# Designing a minibinder for PilZ

This site poses a problem of mixed chemistry: its β-strands display greasy and aromatic side chains right beside charged and polar ones. A binder has to cover the first kind without stranding the second away from water or a partner. The target is the type IV pilus assembly protein PilZ from Alphaproteobacteria, and the binder has 77 residues.

Target sequence: MDEQRDERRKLPRHRTLKSARIVFGNLSQVFDCIIRNASDEGVLLKVSDTLAIPEEFLLYIDADHIRRPARAVWRTEDQIGVRFTGPAESTLKKGG

Starting binder: MIELEAKSKEEMKEKIKEVLKKLGYSDDITVTIYDDGLVDIELGDGEKVFAMGDWEDDEYEVFIYVKDEFIIIRYRR

Co-folded model of the target and the binder:
């Protein structure tokens, strides 16, 4: 268990929203989404059309300059519960 | 899929424990709901259950996925 997480969870953060992009189809398909909540294991995404999103995809979090492989675990009409399936990779390119 | 409603965060914690016990988990279940909406559910052996909480307007929802069961618990003021 990561004991440090317990000490930092008292703050109200309900309105902390981050834009992200769901990317799949060999990088050819892109859907915008909002990260509603996040943990070390995954994120809760708000999406306009959850049926359009496959079970496996890359999640780009542009504000943090990273992407992570991810899997949809559950869906509602406008939300997807997502588990990360691998480590974050930087999207920053040196020289670019 | 199991959908439940609660009248308070305390009742929500109780219902989470009840559902997990019905799914075969032990009595020693710890549920913590933080002010920012995060939720931690820890089983008696220290295993954490995959769960996420979210506030939307006056409604708080907890989503739980465990043993191929999807559980939603809602609390509305």

Every structure and outcome here is computed, and nothing has been measured. Each mutant carries one mutation in the binder and is compared with the current lead, the best design so far.

## 1. Position 50

Q: What does serine in place of Phe50 do?

A: The mutant is inferior by the score and is set aside. From a binder loop, Phe50 rests against the target's Val73, Trp74 and Arg83. With serine, no reliable binding arrangement is predicted, probably because a small polar group cannot cover that broad surface.

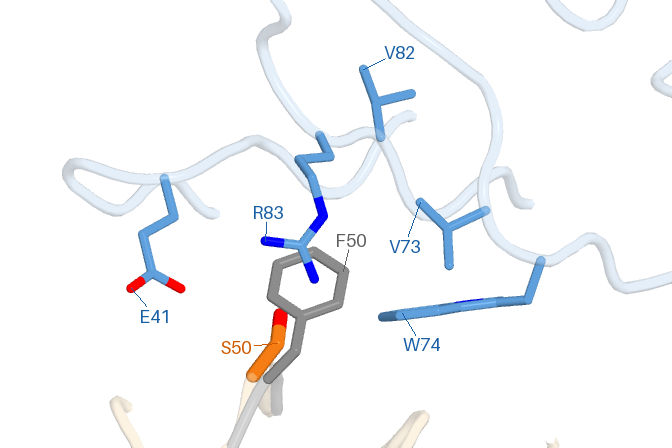
Serine (new, orange) in place of Phe50 (old, gray), overlaid on the earlier pose, with target Val73, Trp74 and Arg83 in blue. Here and below, any dashes link polar atoms that lie close in one sampled model; some don't hold up in repeat predictions, and the text doesn't count them.

## 2. Position 53

Q: How does serine in place of Gly53 fare?

A: It is superior by the score and becomes the current lead. This strand position keeps its backbone hydrogen bond to target Asn37, and the new hydroxyl bonds to that residue too. The binder shifts: its Asp54 leaves target Leu44 and hydrogen-bonds to Gln79, while its Trp55 gains packing and a backbone hydrogen bond with target Arg15. The hydroxyl plausibly reinforces the backbone pairing, though the shift may also contribute.

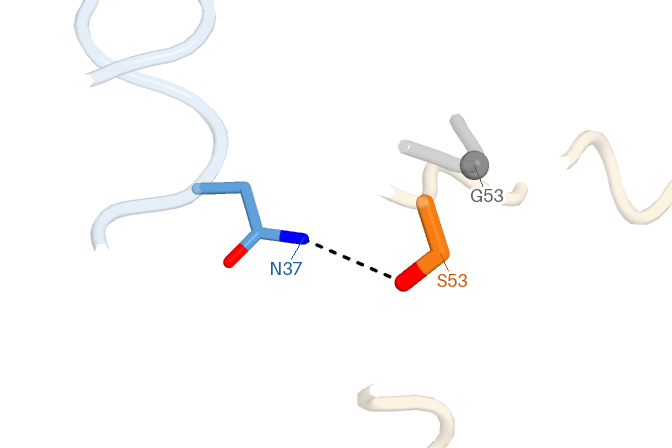
Serine in place of Gly53, beside target Asn37.

## 3. Position 48

Q: What follows from proline in place of Lys48?

A: The mutation is expected to hurt and is dropped. The loop lysine only grazes target Glu41, and proline makes no lasting contact. Losing a positive charge near that glutamate may matter, as may proline's restricted backbone.

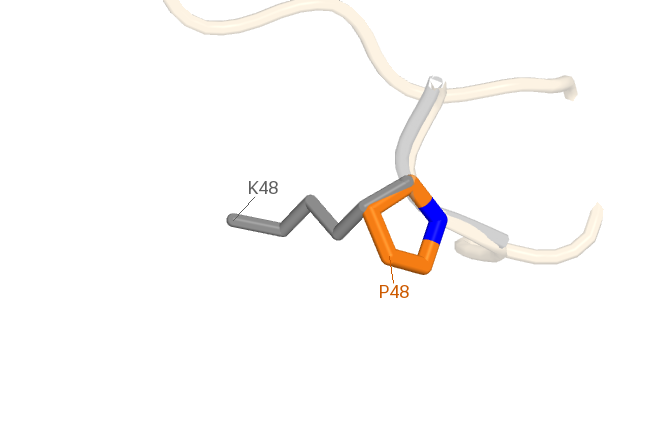
Proline in place of Lys48, with the old binder overlaid on the new pose and no target residue near enough to draw.

## 4. Position 54

Q: How does glutamine in place of Asp54 compare?

A: It is far inferior by the score, so aspartate stays. This strand residue lies against target Arg36, forms salt bridges with Arg15 and Arg36, and hydrogen-bonds to Gln79. The mutant cannot be placed on the target with confidence. A neutral amide forms no salt bridges, and its extra length may also fit poorly.

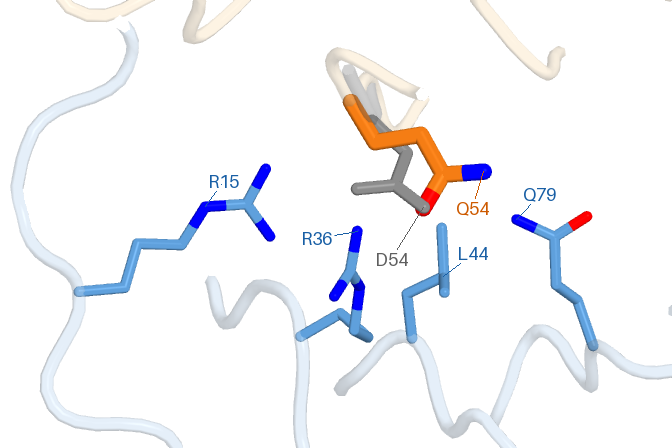
Glutamine in place of Asp54, overlaid on the earlier pose, with target Arg15, Arg36, Leu44 and Gln79.

## 5. Position 48

Q: What about asparagine in place of Lys48?

A: By the score this mutant is inferior, and lysine remains. The faint contact with target Glu41 disappears, although binder Met52 now meets target Ala38 and binder Asp54 meets target Leu44. Since proline and asparagine both fall short, lost charge is a more economical explanation than loop stiffness, but so slight a contact cannot settle it.

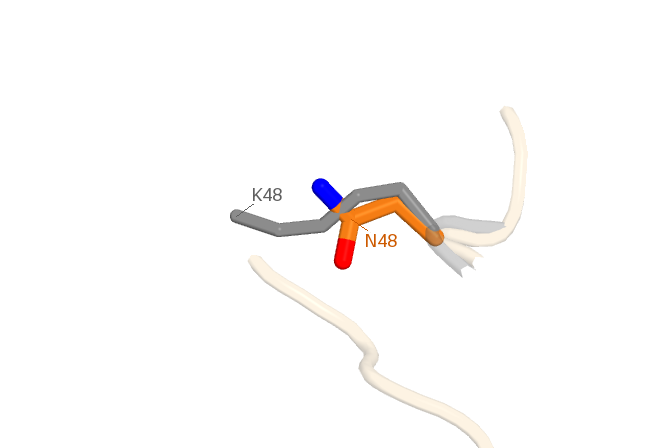
Asparagine in place of Lys48, with the old binder overlaid on the new pose and no target residue within drawing range.

## 6. Position 52

Q: What is the effect of alanine in place of Met52?

A: It is expected to hurt greatly and is discarded. Methionine reaches from its strand to the target's Gly42, Val43 and Leu44. Alanine yields no trustworthy model of the complex, suggesting that a lone methyl group leaves too much of this nonpolar patch uncovered.

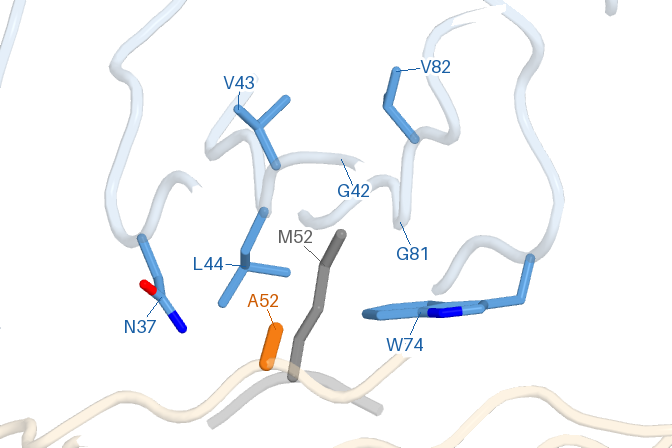
Alanine in place of Met52, near target Gly42, Val43 and Leu44.

## 7. Position 38

Q: What happens with glycine in place of Leu38?

A: The score is about level, and the current lead stands. Leucine, on a strand, only brushes target Asn37, and glycine has no stable contact. The binder shifts and its Met52 picks up target Ala38. The leucine apparently adds little to the interface.

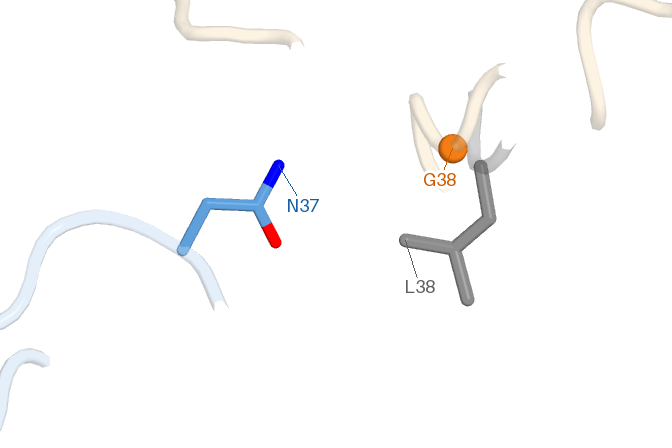
Glycine in place of Leu38, near target Asn37.

## 8. Position 54

Q: How does glutamate in place of Asp54 fare?

A: This mutant is far inferior by the score and is not kept. Aspartate pairs with the target's Arg15 and Arg36, whereas glutamate leaves the binder's placement uncertain. The charge is unchanged, so the added methylene is the likely cause: this position seems sensitive to reach.

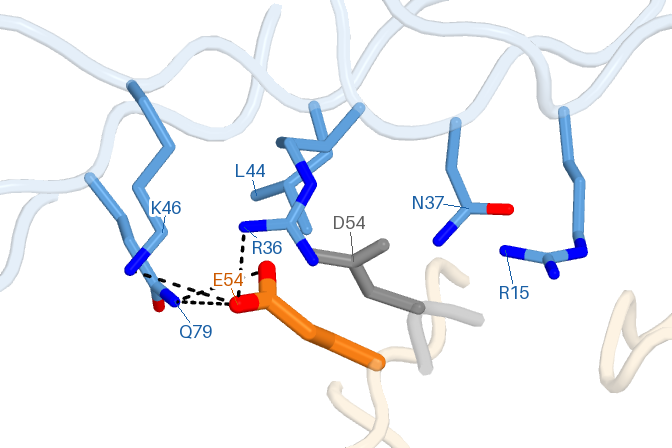
Glutamate in place of Asp54, among target Arg15, Arg36, Lys46 and Gln79.

## 9. Position 50

Q: What does lysine in place of Phe50 do?

A: The mutation is expected to hurt badly, so phenylalanine stays. Without the ring against the target's Val73, Trp74 and Arg83, no dependable complex emerges. Like serine, lysine lacks a flat nonpolar face, and its charge may also be repelled by target Arg83.

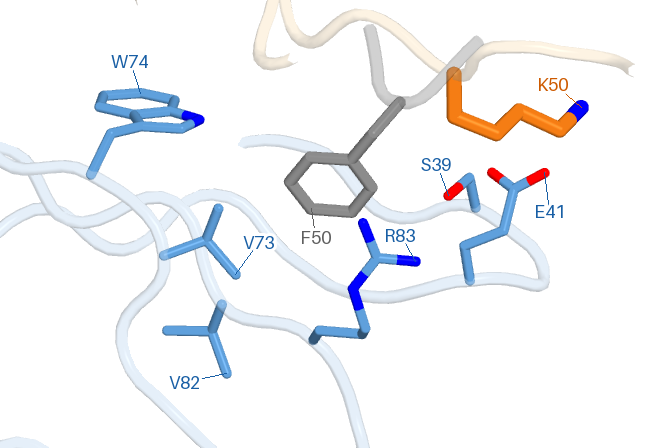
Lysine in place of Phe50, overlaid on the earlier pose, with target Glu41, Val73, Trp74 and Arg83.

## 10. Position 70

Q: How does valine in place of Phe70 compare?

A: It is roughly equal by the score and is not adopted. The strand phenylalanine touches the target's Trp74 and Thr76, while valine reaches only Trp74. As the binder shifts, its Phe50, Met52 and Asp54 gain contact with the target's Gly42, Ala38 and Leu44, respectively. A ring seems dispensable here.

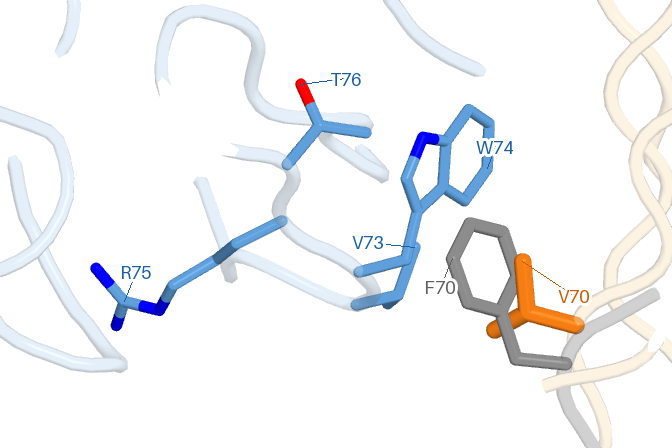
Valine in place of Phe70, beside target Val73, Trp74, Arg75 and Thr76.

## 11. Position 52

Q: What follows from phenylalanine in place of Met52?

A: It is expected to help, and the mutant takes over as the current lead. The ring keeps methionine's contacts with the target's Gly42, Val43 and Leu44 and extends to Asn37 and Ala38. Binder Asp54 regains target Leu44, while binder Trp55 loses its backbone hydrogen bond to target Arg15. Glycine leaves room on a surface, and a broad ring probably fills it more completely, which also fits alanine's poor showing.

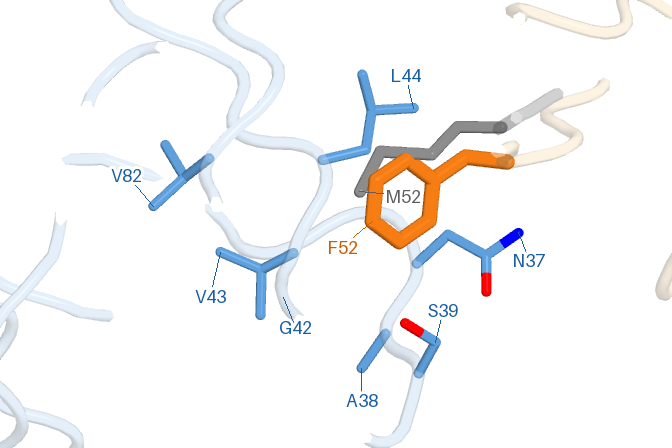
Phenylalanine in place of Met52, against target Asn37, Ala38, Gly42, Val43 and Leu44.

## 12. Position 70

Q: What about leucine in place of Phe70?

A: Superior by the score, this mutant becomes the current lead. Leucine holds on to target Trp74 and gives up Thr76, and binder Phe52 loses touch with target Asn37. These losses do not explain the gain. Leucine may simply fit better beside the tryptophan, but valine was tried before Phe52 arrived, so the two are not directly comparable.

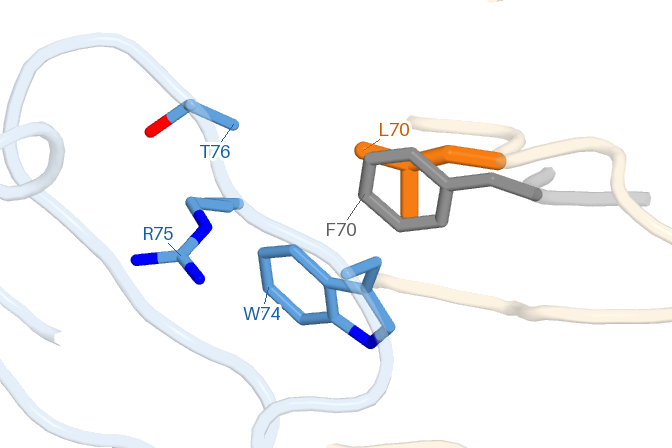
Leucine in place of Phe70, beside target Trp74, Arg75 and Thr76.

## 13. Position 54

Q: With Phe52 and Leu70 in the binder, what does glutamate in place of Asp54 do?

A: It is again far inferior by the score and is rejected. Aspartate touches the target's Arg36 and Leu44 and forms a salt bridge with Arg36. In a shifted pose, glutamate keeps the Arg36 contacts and loses Leu44, adding a salt bridge to target Lys46 and a hydrogen bond to Gln79. Binder Glu56 also pairs with target Lys46, and binder Phe52 regains target Asn37. The contacts alone do not account for the drop, though the longer side chain may push the binder out of its preferred seat.

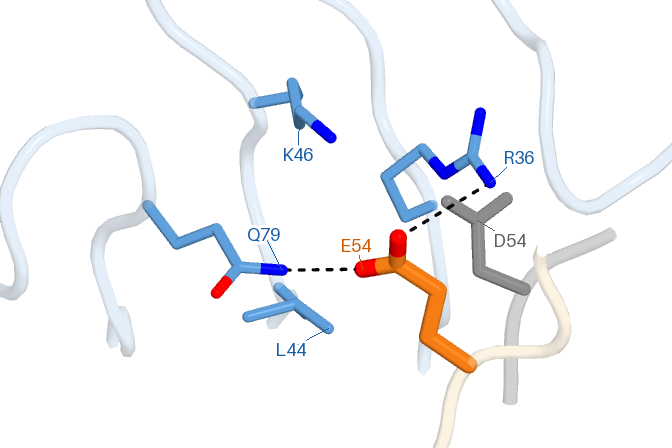
Glutamate in place of Asp54, with target Arg36, Leu44, Lys46 and Gln79.

## 14. Position 72

Q: What is the effect of valine in place of Ile72?

A: Little change is expected, and isoleucine is retained. A glancing contact from this strand to target Thr76 vanishes, while binder Phe52 gains target Ser39. The missing methyl group appears to matter little.

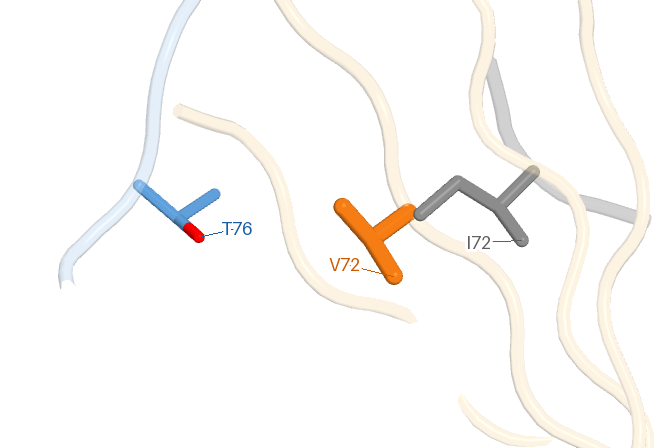
Valine in place of Ile72, near target Thr76.

## 15. Position 63

Q: How does glutamine in place of Phe63 fare?

A: The mutation is expected to hurt and is left behind. The strand phenylalanine spans the target's Leu44, Trp74 and Gln79, whereas glutamine meets only Trp74. Binder Glu61 gains a hydrogen bond to target Gln79, which apparently cannot make up for the lost nonpolar cover.

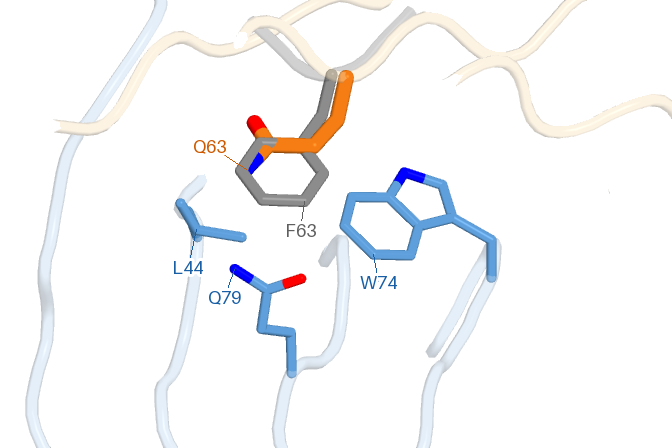
Glutamine in place of Phe63, facing target Leu44, Trp74 and Gln79.

## 16. Position 59

Q: What happens with valine in place of Glu59?

A: The mutant is about even by the score, so the current lead holds. The strand glutamate only skims target Leu11, valine finds no consistent partner, and binder Phe50 loses target Val82. A nonpolar side chain seems to offer nothing here without the reach to make contact.

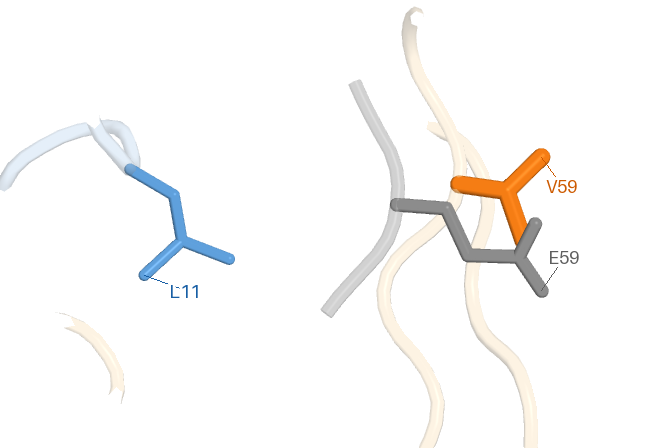
Valine in place of Glu59, near target Leu11.

## The resulting design

The best design carries serine in place of Gly53, phenylalanine in place of Met52 and leucine in place of Phe70. It is far superior to the start by the score, and its interface is predicted with confidence.

Final binder: MIELEAKSKEEMKEKIKEVLKKLGYSDDITVTIYDDGLVDIELGDGEKVFAFSDWEDDEYEVFIYVKDELIIIRYRR

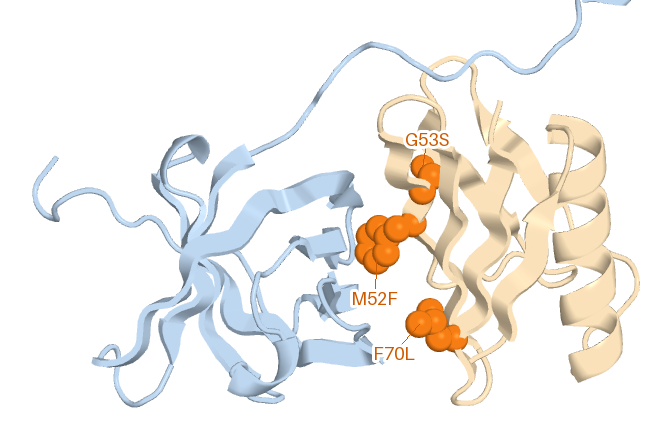
The final complex, with the target pale blue, the binder pale orange and the mutated side chains as orange spheres.

## What this target wants

The predictions favor a binder strand whose backbone hydrogen-bonds to the target's Arg36 and Asn37. Along it, they favor serine at 53 to engage target Asn37 and aspartate at 54 to pair with target Arg36. Binder Trp55 and Glu56 add contacts but remain untested by mutation.

They also favor broad nonpolar cover: binder Phe50 against the target's Val73, Trp74 and Arg83, binder Phe52 over the target's Gly42 to Leu44, and binder Phe63 across the target's Leu44 and Trp74. Beside that tryptophan, leucine is preferred to phenylalanine at binder position 70.

The predictions argue against small or polar replacements at binder positions 50, 52 and 63, against replacing Lys48 with proline or asparagine, and against lengthening Asp54, even when its charge is kept and new contacts appear.